# Refining a nanobody against RecX

The target was the regulatory protein RecX from a Betaproteobacteria bacterium: MAGRRSHPGPAQHLDAPALKQKAIRLLARRDRSRAEMEHLLAGYCDDGGTLAALLDELQARGWLSEARLAAQLVHSRRSRSSAVRIRHELARRGLEPDVIAESTAGLEETDLTAALALWRRRFGQPAADRAERERQVRFLLNRGFGHGIALKVLRLADEPDDSGSGG

The starting binder was a nanobody: QVQLQESGGGLVQPGGSLRLSCAASGFTLREYIMRWYRQAPGEEREFVAFIVPFYDSTNYADSVKGRFTISRDNGKNTLYLQMNSLKPEDTAVYFCVALLDGGESSWGQGTQVTVSS

Folding the sequences together gives this model.
């Protein structure tokens, strides 16, 4: 996307109170990243300093919170996605690297548990043949889980409920 | 201490109406962004409506627009959701939410709304 700068359609610049009211309405609808807010408001204010100061105020007030947005996304995506995929989504939404790191800390260590839960919900039964096994692996890979995690899920799925006794 | 307590849920027939209340304590409700959310069994929480501080500007999810009205009574420090023309699809637990200082959200315990014949 080199050289592309998105603007809303024809902009009517807003004075500071009107700009603040618009920003509050956007945040009231859902949590948003600072980058998204800058993008959505860029066409209504030609003074970057004024826009930055407004967003600082809304962040101090807690109405703009990247930490809260990140927590919501991690929570809602974890049942369907690996840590790597969630981190990429947070980055694509423009969240600050420190926020991404903090909100996803330790998530990789639970990838196996998340992949098992997803597998149980989607399939629930060990693969009956090689073709089905390959399909189950591919499904987990498409959710961003590594090949090692996917194979481990399928191995655990083949074990009896008393997984330590099969020796 | 901040608390939100919903009430007014219940069983209603399709086409009926209910008014949900959310009593707030520990903060002045009119000074904060307030939202209603709902969660149907097995679903993620869904935005329903918001009201912003001071000017009572509101907005609604498309699925409820024209049927639901969010409002507040600043004298009683209470948020309302008037729900008209209820449909089975509106069956859910409804939550009142406040966006507090410091990025904190406060949630009520929820009130069940069931729409069935």
């Amino acid at each position: 996307m080199a050289g592309r700068r998105s603007h809303p359609g024809p902009a009517q610049h807003l004075d500071a109170p009107a700009l603040k009211q618009k920003a509050i309405r956007l945040l009231a609808r859902r949590d948003r990243s600072r980058a998204e807010m800058e993008h959505l408001l860029a066409g209504y204010c030609d003074d970057g300093g004024t826009l930055a100061a407004l967003l600082d105020e809304l962040q101090a007030r807690g109405w703009l919170s990247e930490a809260r947005l990140a927590a919501q996304l991690v929570h809602s995506r974890r049942s369907r996605s690996s840590a790597v995929r969630i981190r990429h989504e947070l980055a694509r939404r423009g969240l600050e690297p420190d926020v991404i790191a903090e909100s996803t800390a330790g998530l990789e260590e639970t990838d196996l548990t998340a992949a098992l839960a997803l597998w149980r919900r989607r399939f629930g039964q060990p693969a009956a043949d090689r073709a089905e096994r390959e399909r189950q692996v591919r499904f987990l890979l498409n959710r961003g889980f590594g090949h090692g995690i996917a194979l481990k899920v399928l191995r655990l799925a083949d074990e009896p409920d008393d997984s330590g006794s099969g020796g | 201490q901040v608390q939100l307590q919903e009430s007014g849920g219940g069983l209603v027939q399709p086409g009926g109406s209910l008014r949900l209340s959310c009593a707030a304590s520990g903060f002045t409700l009119r000074e904060y962004i307030m939202r209603w959310y709902r969660q149907a069994p097995g679903e993620e929480r869904e935005f329903v409506a918001f009201i912003v501080p001071f000017y009572d500007s509101t907005n609604y999810a498309d699925s409820v627009k024209g049927r639901f009205t969010i409002s507040r009574d600043n004298g009683k420090n209470t948020l309302y959701l008037q729900m008209n023309s209820l449909k089975p699809e509106d069956t859910a637990v409804y939550f009142c939410v406040a966006l507090l200082d410091g990025g904190e959200s406060s949630w009520g315990q929820g009130t069940q709304v069931t729409v069935s014949s």

Residues are numbered sequentially along each chain, without an antibody numbering scheme. All structures and binding effects here were computed, not measured, and may be mistaken.

The site was rich in arginine. One helical stretch of the target offered the nonpolar I24, L27 and A28 alongside Q21, R25 and R29, while a second region presented R61, W63 and R68. The binder met the first with CDR1, CDR2 and framework residues, and reached the second with all three CDRs. Each step changed the best design so far.

## The helix face and its flanks

Step 1 made F50→E in CDR2 and G103→Q in CDR3. F50 had rested against target R25, A28 and R29, and the backbone of G103 had hydrogen-bonded to target R68. Carrying both changes, the binder was predicted to interact more weakly than the starting design. No reliable bound structure emerged. Glutamate might seem a natural partner for arginines, but it lacks a ring to cover their hydrocarbon stems. Either change could have been responsible.

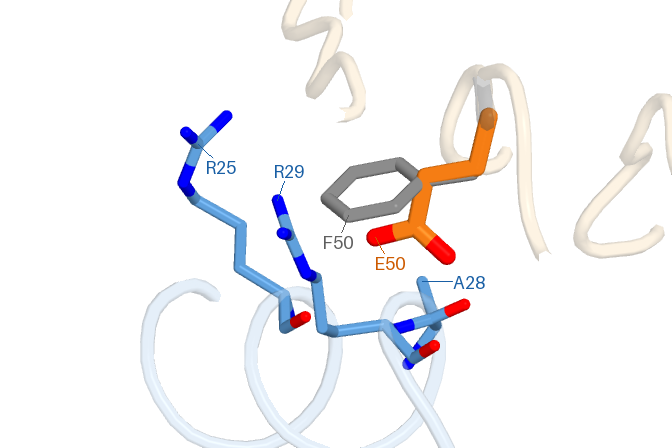
F50→E overlaid on the earlier pose near target R25, A28 and R29, with the old side chain gray, the new one orange and target residues blue. Only one of the repeated predictions is pictured each time, with dashes for its possible hydrogen bonds; the description keeps to bonds found in a majority of the models.

Step 2 combined R35→I in CDR1 with T58→G in CDR2. R35 had hydrogen-bonded to the backbone of target L27 and A28, while T58 only grazed target R25. Once these were in the sequence, predicted affinity was lower, and the binder could not be placed with confidence. Isoleucine's side chain cannot donate hydrogen bonds, a plausible cause, although the glycine may have contributed.

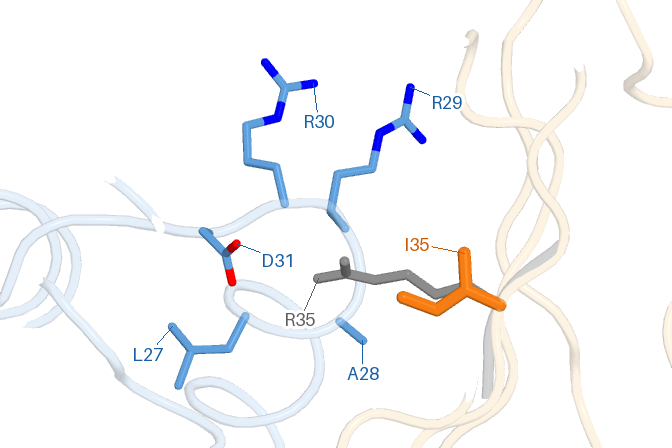
R35→I overlaid on the earlier pose near target L27, A28 and R29.

Step 3 tried E31→M, F50→M and G103→S. Binder E31 had bonded through its backbone to target R61, F50 had covered the helix, and G103 had bonded to target R68. The predicted outcome was a loss of affinity, with no dependable pose. Methionine is nonpolar but may have been a poor substitute for a flat ring, though the three effects could not be separated.

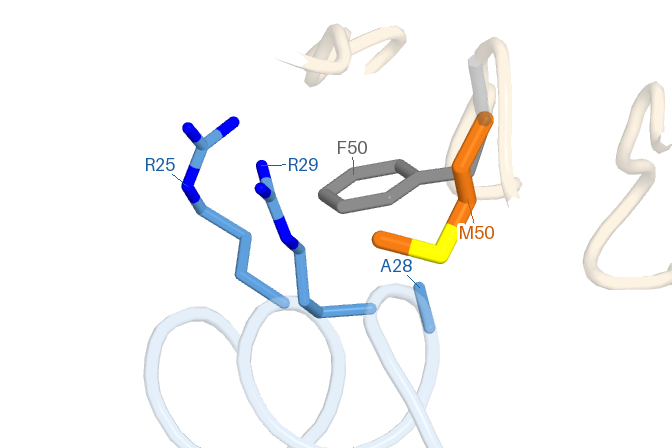
F50→M overlaid on the earlier pose near target R25, A28 and R29.

Step 4 introduced E31→D, V52→T and E104→D. Besides E31's bond to target R61, the old contacts were V52 against target I24 and R25, and E104 brushing target R68. With these changes, the modelled binder held the target more firmly, and all three were carried forward. Binder D31 kept the backbone bond, T52 lay against I24 alone, and D104 remained peripheral. Binder G102 also gained a backbone-to-backbone hydrogen bond with R61. These conservative swaps may have let the loops settle closer, but none could be credited individually.

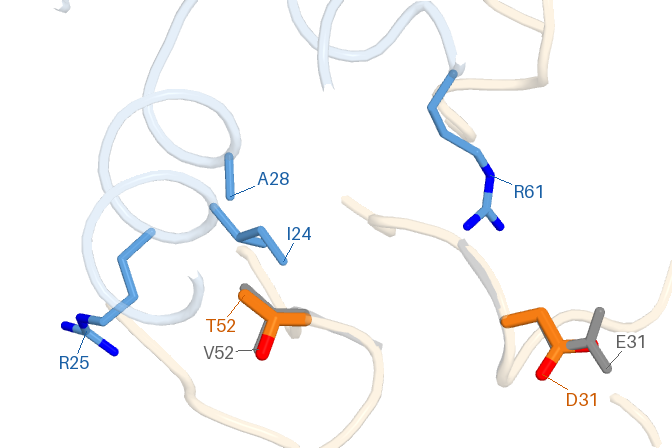
V52→T and E31→D with target I24, R25, A28 and R61.

Step 5 paired F50→L, at the contact with target R25, A28 and R29, with G103→Q, beside target R68. Relative to the best design so far, the pair greatly weakened the predicted association and left the pose uncertain. Leucine may have covered too little of the helix, or glutamine may have crowded the CDR3 turn. Because F50 never changed without G103, both explanations remained open.

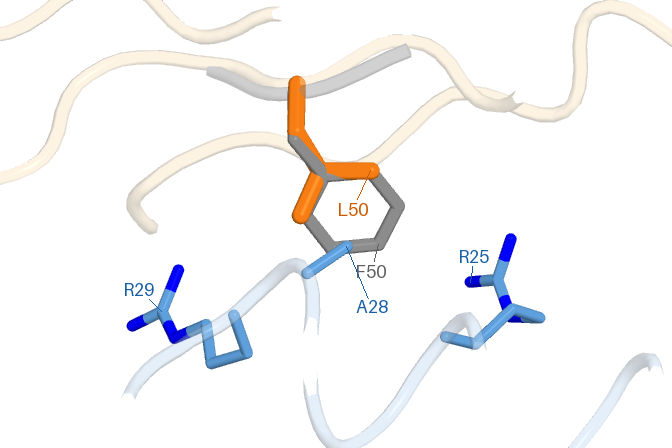
F50→L overlaid on the earlier pose near target R25, A28 and R29.

## Around target R61 and R68

Step 6 made S105→T in CDR3, where serine had only skimmed target R68. The computed effect on binding was essentially neutral, so serine stayed. Threonine made the same faint contact, suggesting that its extra methyl group found little to touch.

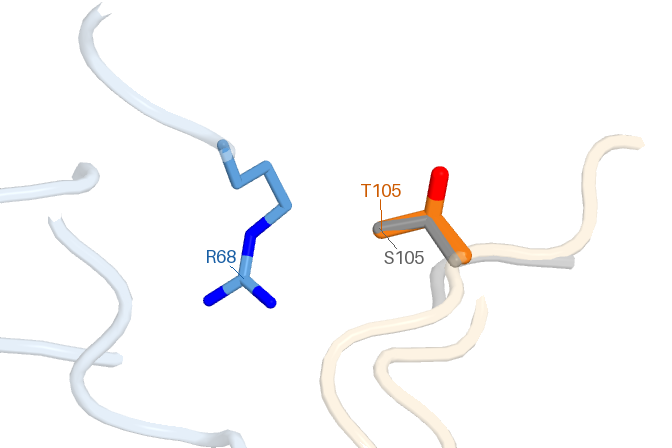
S105→T beside target R68.

Step 7 joined P53→I with G103→F. P53 in CDR2 had leaned on target W63, and G103 had supplied its backbone bond to target R68. Carrying these, the binder formed a far weaker predicted interaction, without a credible pose. Proline restrains a loop, while glycine permits tight turns, so either replacement could have distorted the binding surface.

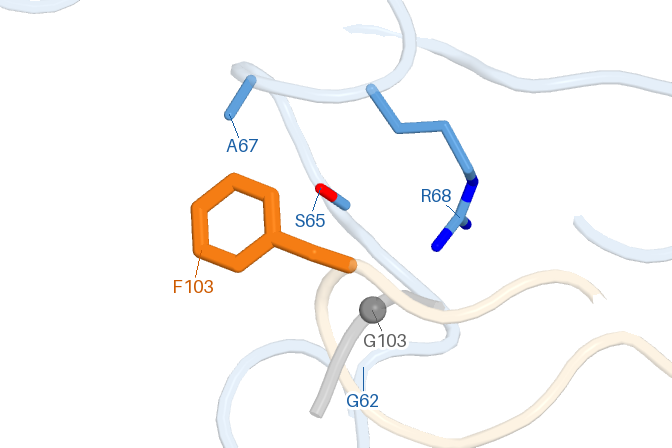
G103→F overlaid on the earlier pose near target G62, S65 and R68.

Step 8 tested D101→Q, replacing an aspartate that formed a salt bridge with target R61. Once glutamine was in place, predicted affinity was about the same, and D101 was retained. Q101 merely brushed target A60, R61 and G62, and binder G102 lost its bond to R61. Apparently neither interaction contributed much, perhaps because water competed well for these polar groups.

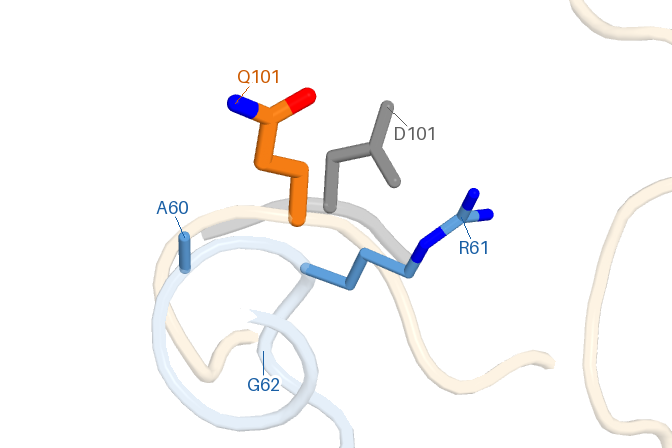
D101→Q with target A60, R61 and G62.

Step 9 combined T58→S and L100→G. By then, T58 had a backbone hydrogen bond to target R25, while L100 lightly touched target R61, G62 and W63. The predicted outcome was a gain of affinity, and both changes were kept. S58 only grazed R25, G100 grazed R61 and G62, and the bond from binder G102 to R61 disappeared. The contacts did not explain the gain, though smaller residues may have eased loop strain.

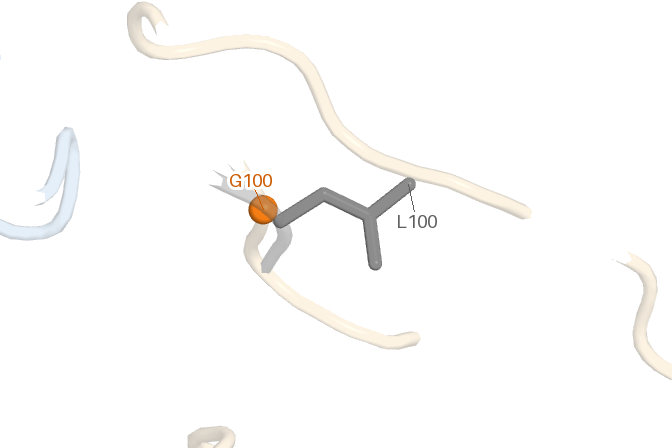
Close-up of L100→G, with no target residue near enough to be drawn.

## Along target Q21, I24 and W63

Step 10 made Y55→I in CDR2, where tyrosine had rested on target Q21. With isoleucine, the modelled binder held the target about as firmly, and tyrosine stayed. I55 still met Q21, although binder F54 lost contact with target I24. This position seemed not to require a ring or hydroxyl group.

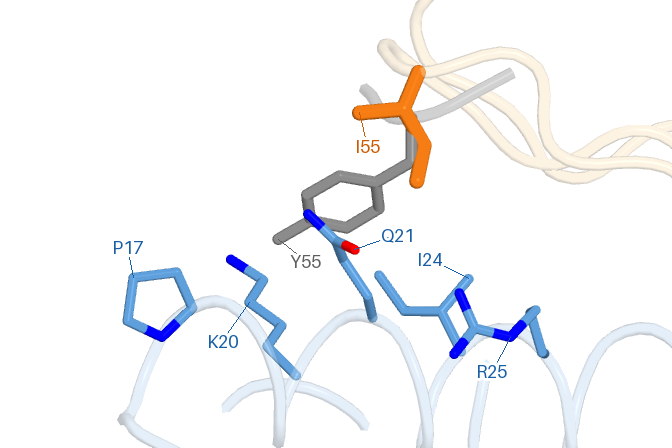
Y55→I with target P17, Q21 and I24.

Step 11 tried I33→L in CDR1. I33 had nestled among target I24, A28 and W63. Relative to the best design so far, this sharply weakened the predicted association, and no trustworthy pose remained. Leucine is the same size as isoleucine but branches farther from the backbone, so this nonpolar patch probably demanded a particular shape.

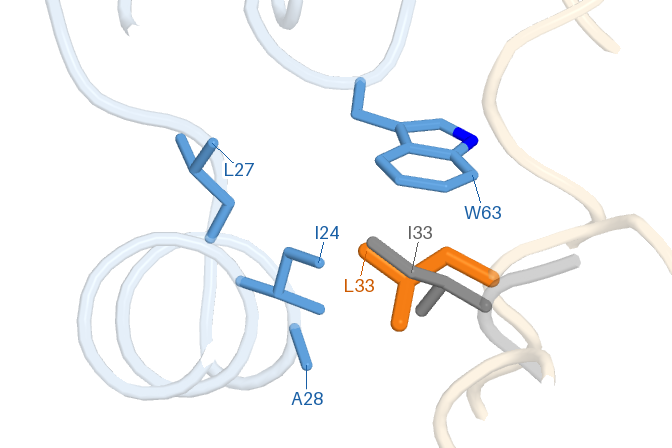
I33→L with target I24, L27, A28 and W63.

Step 12 applied I33→L, at that same patch, together with G102→I, where glycine had lightly touched target R61 and G62. The computed effect on binding was a large reduction, again without a reliable pose. Since leucine alone had caused a large predicted loss, this revealed little about position 102.

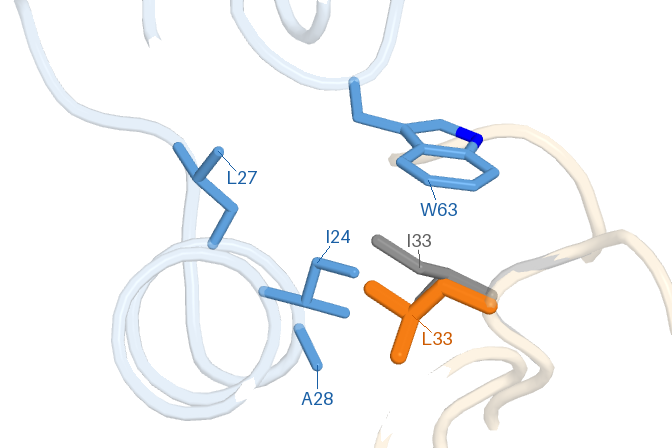
I33→L overlaid on the earlier pose near target I24, A28 and W63.

Step 13 made R35→E and L99→M. R35 had bonded to the backbone of target L27 and A28, while L99 in CDR3 had a backbone bond to target W63 and lay against target R68. Carrying both, the binder was expected to interact far more weakly, and its placement was uncertain. Like isoleucine earlier, glutamate could not donate hydrogen bonds to backbone carbonyls. That fit both losses, although R35 was never changed alone.

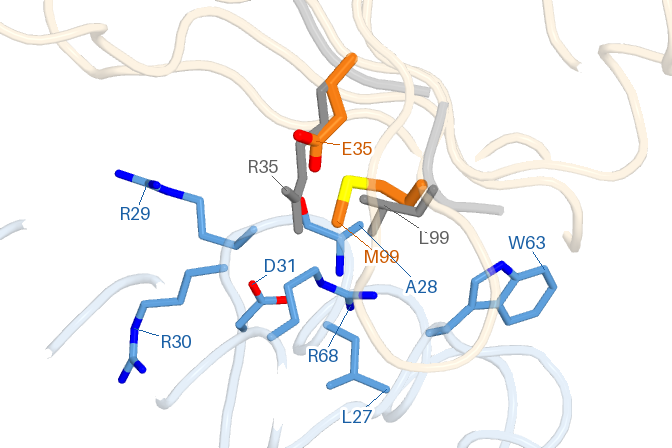
R35→E and L99→M overlaid on the earlier pose near target L27, A28, W63 and R68.

Step 14 tested I33→M, again at the contact with target I24, A28 and W63. Once methionine was there, predicted affinity was much lower, with no convincing pose. A flexible, unbranched chain fared as poorly as leucine, reinforcing the inference that shape mattered beyond hydrophobicity.

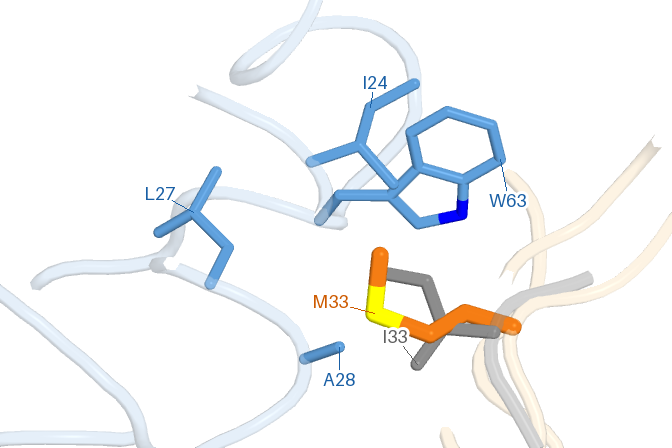
I33→M with target I24, L27, A28 and W63.

Step 15 made F54→L in CDR2, where the ring had pressed on target I24 and W63. The predicted outcome was a gain of affinity, and leucine was adopted. L54 kept only the W63 contact, but the surroundings shifted. Binder D31 gained a backbone bond to W63, I33 traded I24 for target L27, and R35 reached target R30, while L99 lost its bond to W63. The smaller side chain may have allowed CDR1 to seat better.

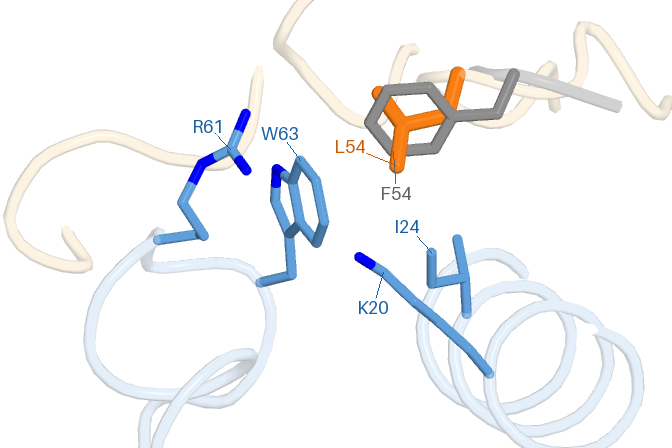
F54→L with target K20, I24, R61 and W63.

Step 16 tried L99→P, replacing the leucine that lay against target R68. With proline, the modelled binder held the target far less firmly and had no dependable pose. Proline shortens the side chain and constrains the backbone, so it may have both removed that contact and bent CDR3.

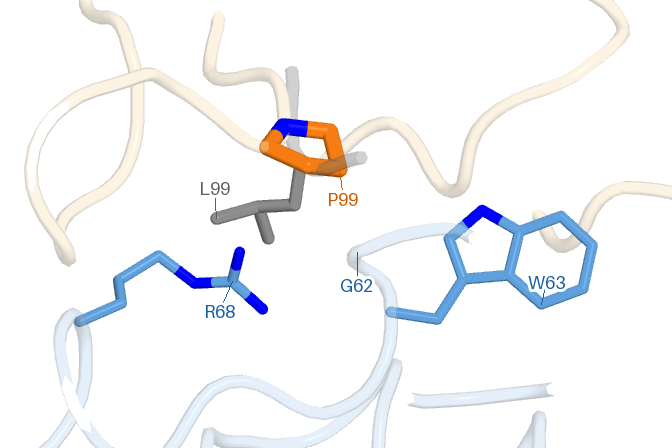
L99→P overlaid on the earlier pose near target G62, W63 and R68.

## What RecX wants from a binder

The best design overall came from step 15 and carried E31→D, V52→T, F54→L, T58→S, L100→G and E104→D. Its predicted binding was far better than the start's, although its interface was modelled with only moderate confidence.

Final sequence: QVQLQESGGGLVQPGGSLRLSCAASGFTLRDYIMRWYRQAPGEEREFVAFITPLYDSSNYADSVKGRFTISRDNGKNTLYLQMNSLKPEDTAVYFCVALGDGGDSSWGQGTQVTVSS

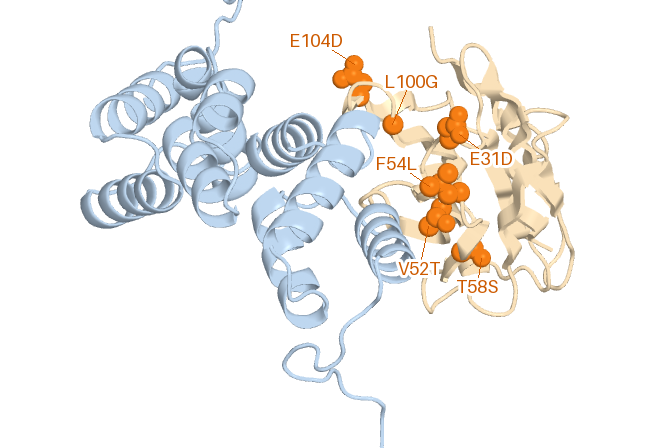
The final complex, with the target pale blue, the binder pale orange and side chains that differ from the start as orange spheres.

The predictions most clearly favored isoleucine at binder position 33, against target L27, A28 and W63, and leucine over phenylalanine at 54, beside W63. They also supported keeping R35 to bond with the target backbone, aromatic F50 across target R25, A28 and R29, P53 against W63, and G103 near target R68, though that evidence came from combined changes.

CDR3 bonded to the target through its backbone, and the predictions favored leucine at 99 and, jointly with S58, glycine at 100. Binder positions 55, 101 and 105 tolerated the substitutions tried. The changes to avoid were leucine or methionine at 33, proline at 99 and, less certainly, acids at 35 or 50. Despite the site's many arginines, the predictions favored close fit and backbone hydrogen bonds over simple charge pairing.